The binder, a nanobody, covers a surface of bacterial dienelactone hydrolase formed by helices and loops, where aromatic and aliphatic side chains lie among mostly acidic charged residues.

Target sequence: MASVVLFHSVLGLRPVELAAAERMRAAGHSVSVPDLFAGAVADTVDRGMELVEEIGWDRICERAKAALSGLPAATVLAGFSMGCGVVASVWPERPETPGVLLLHAPADIPSGMDITGRRAQLHVGERDDLWPAEDLRRWQMAAELAGMAAELFIYPGAGHFYTDPSLPDHHRLATEETWARALRFLGEV

Starting nanobody, numbered sequentially along the chain: QVQLVETGGGLVQAGGSLRLSCAASGSISSLAYMGWFRQAPGKEREFVATIRLSDGTTYYADSVKGRFTISRDNGKNMVYLQMHSLKPEDTAIYYCAASPFLFPRHVRFVNYWGQGTQVTVSS

The two are predicted to dock like this:
């Protein structure tokens, strides 16, 4: 039983995030899925980036912090794509988080606090040109040097938004493997 | 609300060196990455180098590894691109780029752009 906060992608809070939360709740976890865009959604990354500029990144992070203020100190921080940037932003203020669950992008490893023994799990598609394998391995090395137990999974044939059945990137088998591993991770933190 | 101003471009002979600077101002406390892209005539804007502002981790395009060095001065909100062993194919407009949340290896994930500075490498 874990407490989880799940931050949505640059496309806004959409059915893929809600379905992920339901998978986690079905496994017995408590999941908060804050709407950082206050109801706005995008069907393209370009439009999503415009929403980020219109709302302002500081406002997005303030909303994330507000959502966290009512949650247990030991809440797992999870994110999809842009949501991993939100994880990176709030993580330095959450030293008791048992771990981070990252889909489609890594999150910067905080400096200046003791994260020895914390856990990380990162899931990225092989065909995601944002994240060459070299960069992901450097992230994993940085996490391990900081004393974390960090898992990195790269899925052959999968693109950036491979977990989203509404998008062309969707990759069914990679998605099934992702959630099997993510649910196991949440059970062990 | 972030302004990026590049300086240091110019004309240089092949094999020469040049240093570009980018000054960031405005709402800069939330920036996670700063870096450089370039655009040669008739080509798409392409990634050159980026630096993570929190810890100084650097990333480079394969075409510039070993020749270019990105660095930062967080106290002055400056990022630099030191270019050595310049080739005519390095001729381009160089743009400073910044993002609050994603590693800006691709133009579509860059939130803020400078106006660009011309680098011309003569053979």
């Amino acid at each position: 039983m874990a407490s989880v906060v799940l931050f949505h992608s640059v496309l806004g809070l959409r059915p893929v995030e809600l379905a992920a939360a339901e998978r986690m709740r079905a496994a017995g976890h408590s999941v908060s899925v804050p709407d950082l865009f206050a109801g706005a959604v995008a069907d393209t990354v370009d439009r999503g980036m415009e929403l980020v500029e219109e709302i302002g990144w500081d406002r997005i992070c303030e909303r994330a912090k507000a959502a966290l203020s009512g949650l247990p100190a030991a809440t797992v921080l999870a994110g999809f794509s842009m949501g991993c940037g939100v994880v990176a932003s709030v993580w330095p203020e959450r030293p008791e988080t048992p771990g981070v669950l990252l889909l489609h992008a890594p999150a910067d490893i905080p400096s200046g606090m003791d994260i020895t023994g914390r856990r990380a799990q990162l899931h990225v598609g092989e065909r995601d040109d944002l994240w060459p394998a070299e960069d992901l391995r450097r992230w994993q090395m940085a996490a391990e040097l900081a004393g974390m137990a960090a898992e990195l999974f790269i899925y052959p044939g999968a693109g950036h938004f491979y977990t989203d059945p509404s998008l062309p990137d969707h990759h069914r088998l990679a998605t099934e493997e992702t959630w099997a591993r993510a649910l196991r991770f949440l059970g062990e933190v | 609300q972030v302004q990026l101003v590049e300086t240091g471009g110019g004309l240089v002979q092949a094999g020469g060196s040049l240093r570009l600077s980018c000054a960031a101002s405005g709402s800069i406390s939330s920036l996670a990455y700063m870096g450089w892209f370039r655009q040669a005539p008739g080509k798409e804007r392409e990634f050159v180098a980026t630096i993570r502002l929190s810890d100084g981790t650097t990333y480079y395009a394969d075409s510039v590894k070993g020749r270019f060095t990105i660095s930062r001065d967080n106290g002055k909100n400056m990022v630099y691109l030191q270019m050595h062993s310049l080739k005519p194919e390095d001729t381009a407009i160089y743009y400073c780029a910044a993002s609050p949340f994603l590693f800006p290896r691709h133009v579509r994930f860059v939130n803020y752009w400078g106006q660009g500075t011309q680098v011309t490498v003569s053979s």

At the outset, the binder's CDR3 loop lies across target Val45, Met49, Trp57, Met82, Leu130 and Trp131, while CDR2 meets target Asp108, Asp135 and Arg138. All structures and binding effects described here come from computation, and none is an experimental observation. Each round is compared with the working design, the best sequence up to that point.

## Round 1: R52Y and F101K

With R52Y in CDR2 and F101K in CDR3, predicted binding is greatly reduced. Binder Arg52 originally forms a salt bridge with target Asp108, and binder Phe101 rests against target Met49, Val52, Trp57 and Met82. The variant cannot be placed reliably, so its contacts are unknown. Losing the charge pair and introducing lysine at a nonpolar patch are both plausible costs. The starting design stays.

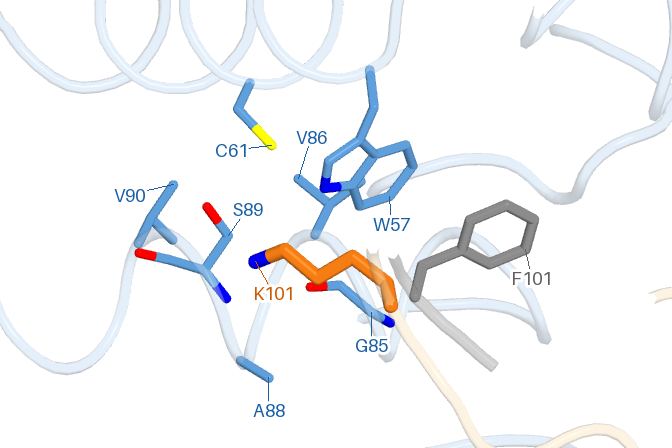
F101K, with the variant overlaid on the earlier pose, shows the old side chain in gray, the new in orange and target residues including Trp57 and Gly85 in blue. Throughout, dashed lines are the polar contacts of just the one model drawn; only those that persist from model to model count as bonds in the text.

## Round 2: Y59I and F103N

The calculation disfavors Y59I in CDR2 combined with F103N in CDR3. Binder Tyr59 lies against target Asp135 and Arg138, and binder Phe103 against target Trp131, whereas their smaller replacements only graze the surface. The backbone hydrogen bond from binder Thr58 to target Arg138 also disappears. Neither substitution is kept.

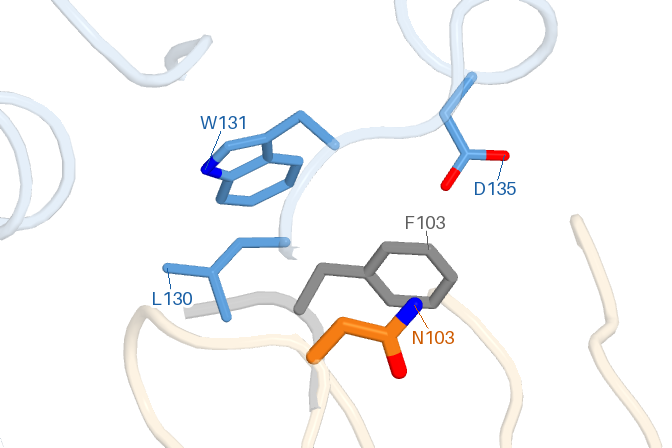
F103N is shown with target Leu130, Trp131 and Asp135.

## Round 3: F101W and F109K

The predicted effect of F101W and F109K, both in CDR3, is strongly negative. Binder Trp101 keeps much of the earlier nonpolar contact. Binder Lys109 gives up target Val45 but gains a hydrogen bond to the target's Leu130 backbone and a salt bridge with its Asp135. The pose shifts, loosening CDR2 and bringing binder Arg105 near the like-charged target Arg138, which may outweigh the new bonds. The pair is discarded.

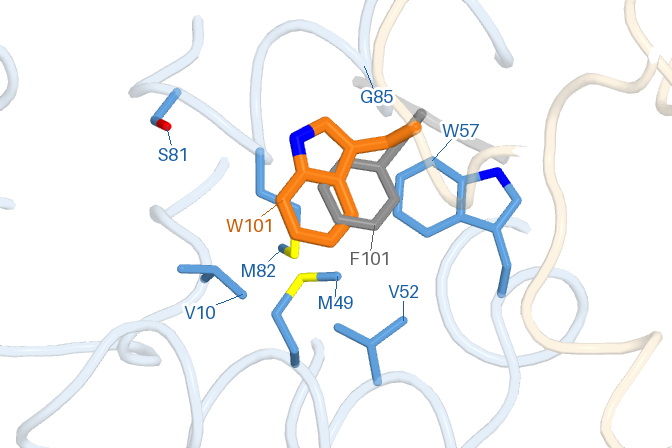
F101W is shown with target Val10, Met49, Trp57 and Met82.

## Round 4: L102F and H106N

Predicted binding is improved by the CDR3 substitutions L102F and H106N. Binder Leu102 only brushes target Trp131, but Phe102 settles against it and reaches target Ser81, Met82 and Ala105. Binder Asn106 preserves the histidine's contact with target Leu130. A large nonpolar side chain that fully engages Trp131 may explain the gain, although neither change is tested alone. Both enter the working design.

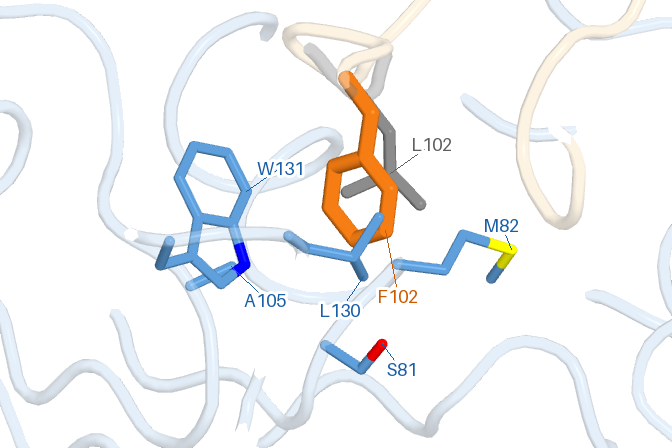
L102F is shown with target Ser81, Met82, Ala105 and Trp131.

## Round 5: P104G and F109W

P104G and F109W in CDR3 are together favored by the calculation. Binder Phe109 contacts target Val45, Met49 and Leu130; the larger tryptophan leaves Met49 but adds target Val10, His160 and Phe161, probably filling this largely nonpolar region better. Binder Phe102 also gains contact with target Leu130. Binder position 104 has no stable contact before or after, so any contribution from glycine is presumably through loop shape. Both substitutions are carried forward.

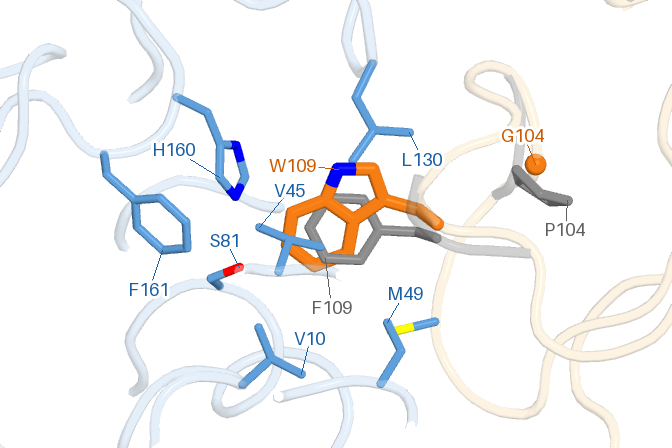
F109W and P104G are shown with target Val10, Val45, Leu130, His160 and Phe161.

## Round 6: S30Y and F102D

Combining S30Y in CDR1 with F102D in CDR3 is computed to be highly unfavorable. Binder Tyr30 meets target Trp57 and Asp58 more fully than serine does. Binder Asp102, however, retains only target Trp131 among the phenylalanine's partners and puts a negative charge near target Asp108, a likely repulsion. Binder Phe101 also loses target Met82, and the hydrogen bond to target Arg138 breaks. The working design stands.

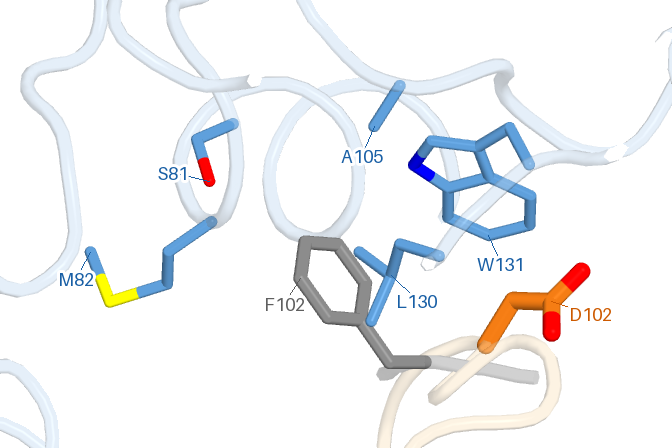
F102D is shown with target Ser81, Met82, Ala105 and Trp131.

## Round 7: S29R and N106D

Predicted binding is essentially unchanged by S29R in CDR1 and N106D in CDR3. Binder Ser29 scarcely reaches target Asp58, and arginine finds no lasting partner. Binder Asn106, which by now hydrogen-bonds to target Asp129, gives way to an aspartate resting against target Leu130, suggesting that this bond is dispensable. The pair is not adopted.

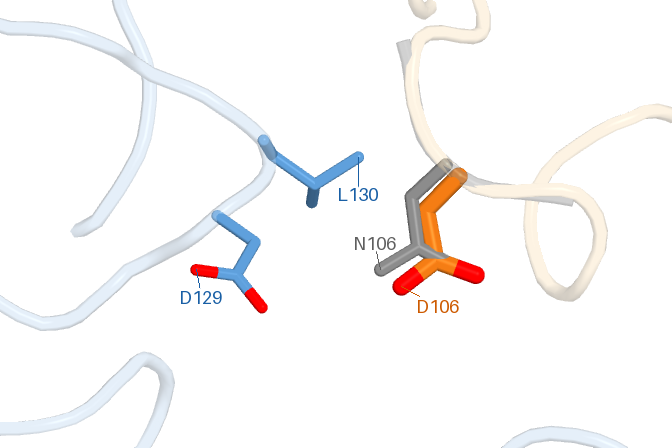
N106D is shown with target Asp129 and Leu130.

## Round 8: F103I and R105L

F103I and R105L in CDR3 have a negative predicted effect. Binder Ile103 loses the ring's contacts with target Trp131 and Asp135. Binder Leu105 loses the arginine's contact with target Pro132 and its salt bridge to target Asp135. Binder Arg52 picks up that aspartate, apparently without making up the loss, while binder Tyr33 loses a hydrogen bond to target Asp108. Both changes are dropped.

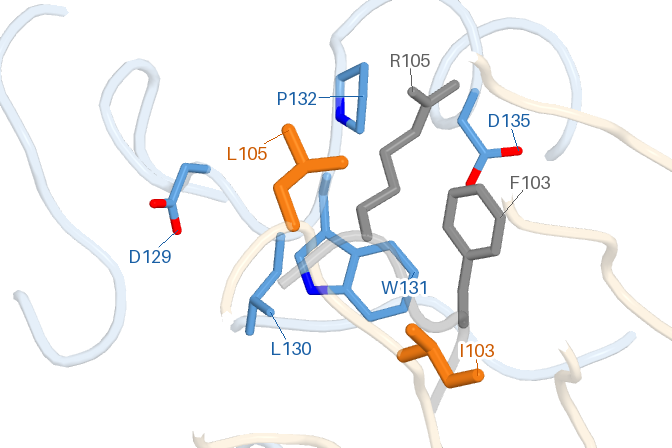
R105L and F103I are shown with target Trp131, Pro132 and Asp135.

## Round 9: S30I and F102M

The calculation is about neutral toward S30I in CDR1 with F102M in CDR3. Binder Ile30 leans on target Trp57, while binder Met102 keeps only target Trp131 from the ring's wider footprint. A long nonpolar chain may suffice at 102, or the isoleucine may offset a loss there. The working design is retained.

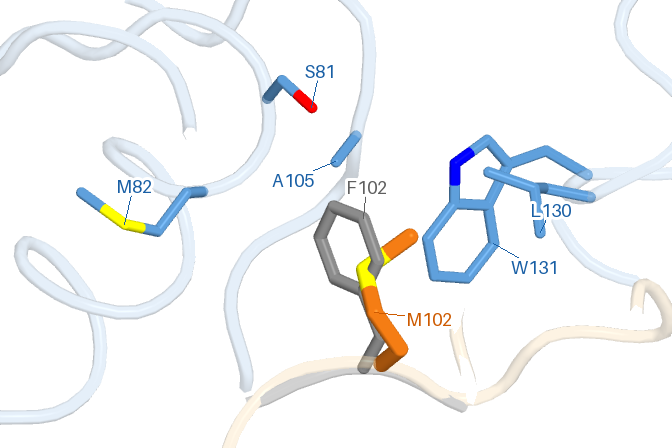
F102M is shown with target Met82, Ala105, Leu130 and Trp131.

## Round 10: S30L and T58A

S30L in CDR1 and T58A in CDR2 leave predicted binding about the same. Binder Leu30 makes closer contact than serine with target Trp57 and Asp58, to no evident benefit. Binder Ala58 keeps the hydrogen bond to target Arg138, as expected for a bond made through the backbone. Neither is carried forward.

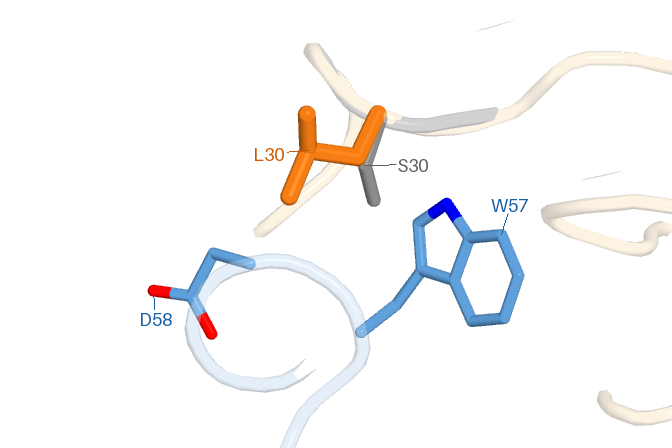
S30L is shown with target Trp57 and Asp58.

## Round 11: N106R and V110G

The CDR3 pair N106R and V110G is strongly disfavored by the calculation. Binder Arg106 loses the hydrogen bond to target Asp129, and binder Gly110 loses the valine's faint contact with target Met49. The pose shifts, with binder Phe103 taking over target Met82 from binder Phe101 and target Ser81 from binder Phe102. The direct losses seem too small to explain the result, so arginine's bulk or glycine's flexibility may be rearranging the loop. The variant is set aside.

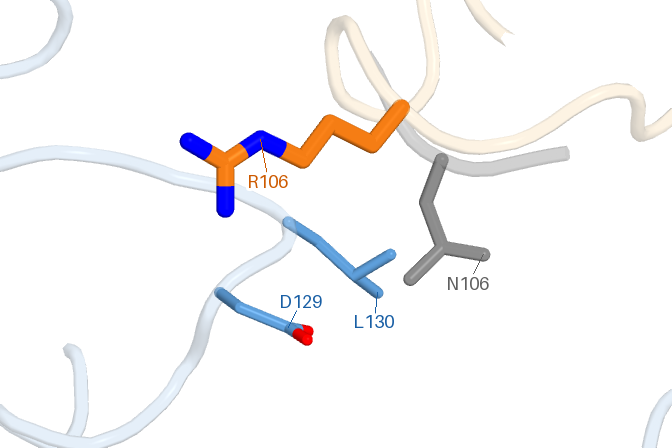
N106R is shown with target Asp129 and Leu130.

## Round 12: F101Q and W109N

Predicted binding is sharply reduced by F101Q and W109N in CDR3. In the working design, binder Phe101 covers target Met49, Trp57 and Met82, and binder Trp109 occupies the region around target Val45 and Phe161. No reliable pose emerges for the variant. Smaller polar amides probably cannot replace these rings on nonpolar surfaces, and both aromatics stay.

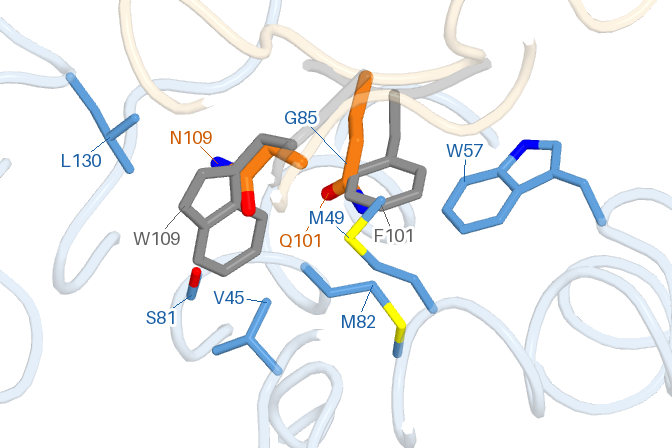
W109N and F101Q are shown with target Val45, Met49, Trp57, Met82 and Leu130.

## Round 13: V107P and N111L

The predicted effect of V107P and N111L in CDR3 is positive. Binder Asn111 only skims target Met49 and Val52, whereas leucine sits against both and against target Glu53, plausibly a better match for this partly nonpolar helix face. Binder position 107 makes no lasting contact either way, though proline may stiffen the loop. Binder Arg105 gains a backbone-to-backbone hydrogen bond with target Leu130, while binder Phe102 loses Leu130 and binder Phe103 loses target Trp131 and Asp135. Both substitutions join the working design.

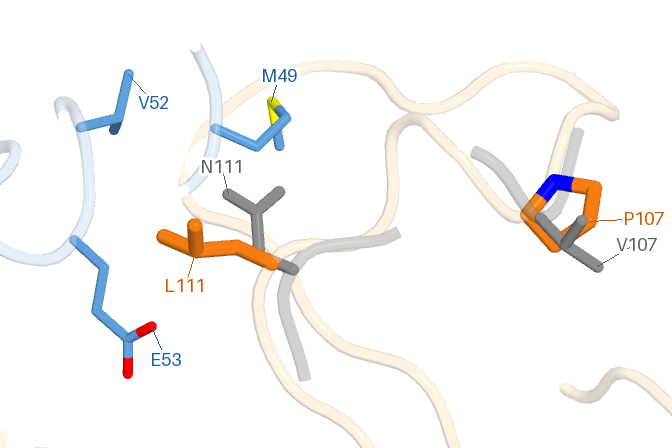
N111L and V107P are shown with target Met49, Val52 and Glu53.

## Round 14: R52D and T57L

R52D and T57L in CDR2 are computed to be very unfavorable. Binder Asp52 replaces a salt bridge to target Asp108 with a pairing of like charges, and binder Phe102 loses target Met82. Binder position 57 remains marginal to target Arg138, so the charge reversal is the likelier cause. The pair is rejected.

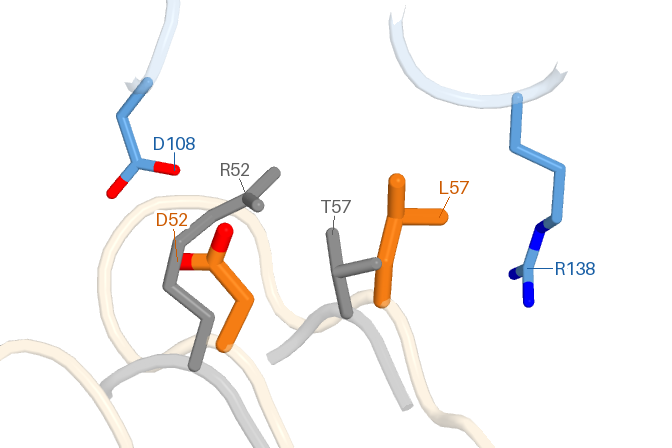
R52D and T57L are shown with target Asp108 and Arg138.

## Round 15: F102T and L111M

With F102T and L111M in CDR3, predicted binding is reduced. Binder Met111 keeps the leucine's partners, but the short, polar Thr102 holds only target Trp131, and binder Phe101 loses target Met82. Methionine at 102 has the same partner in a neutral round, so size and polarity may matter more than the contacts alone reveal. Neither substitution is kept.

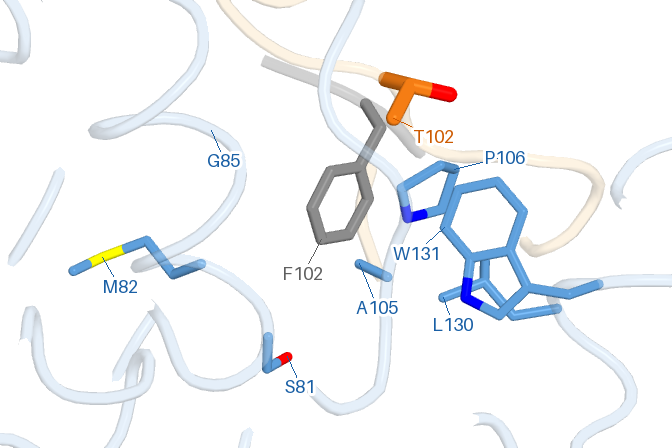
F102T is shown with target Ser81, Met82, Ala105 and Trp131.

## Final design and target preferences

The best design comes from round 13 and carries L102F, P104G, H106N, V107P, F109W and N111L, all in CDR3. Its modelled interface is confident, and its predicted binding is greatly improved over the start.

Final sequence: QVQLVETGGGLVQAGGSLRLSCAASGSISSLAYMGWFRQAPGKEREFVATIRLSDGTTYYADSVKGRFTISRDNGKNMVYLQMHSLKPEDTAIYYCAASPFFFGRNPRWVLYWGQGTQVTVSS

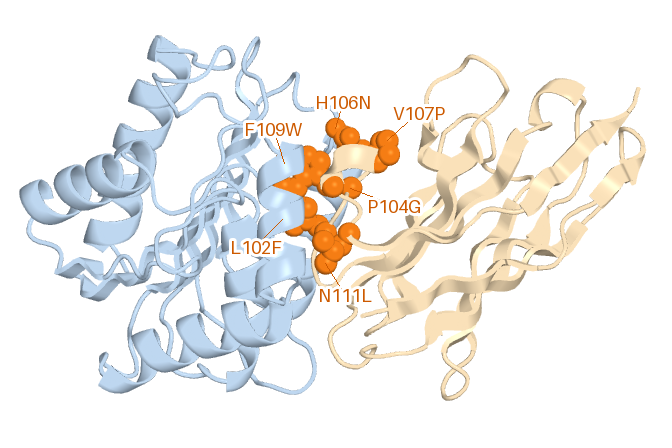
The final complex shows the target in pale blue and the binder in pale orange, with side chains that differ from the start as orange spheres.

Because substitutions come in pairs, preferences at single positions are inferences. The predictions favor a CDR3 with large nonpolar side chains: Phe101 against target Met49, Trp57 and Met82; phenylalanine, or perhaps methionine, at 102 beside target Trp131; Trp109 reaching target Val10, His160 and Phe161; and Leu111 on the target helix bearing Val52. Around this core, binder Arg52 and Arg105 pair with target Asp108 and Asp135. Binder Lys65 and Arg108 likewise pair with target Glu134 and Asp46, though neither is varied.

Binder positions 29, 30 and 58 appear tolerant but offer no clear gain. The predictions disfavor charged or small polar residues at binder positions 101, 102 and 109, acidic side chains near target Asp108, removal of binder Arg52 or Arg105, and changes that displace the CDR3 aromatics from the nonpolar surface around target Met82.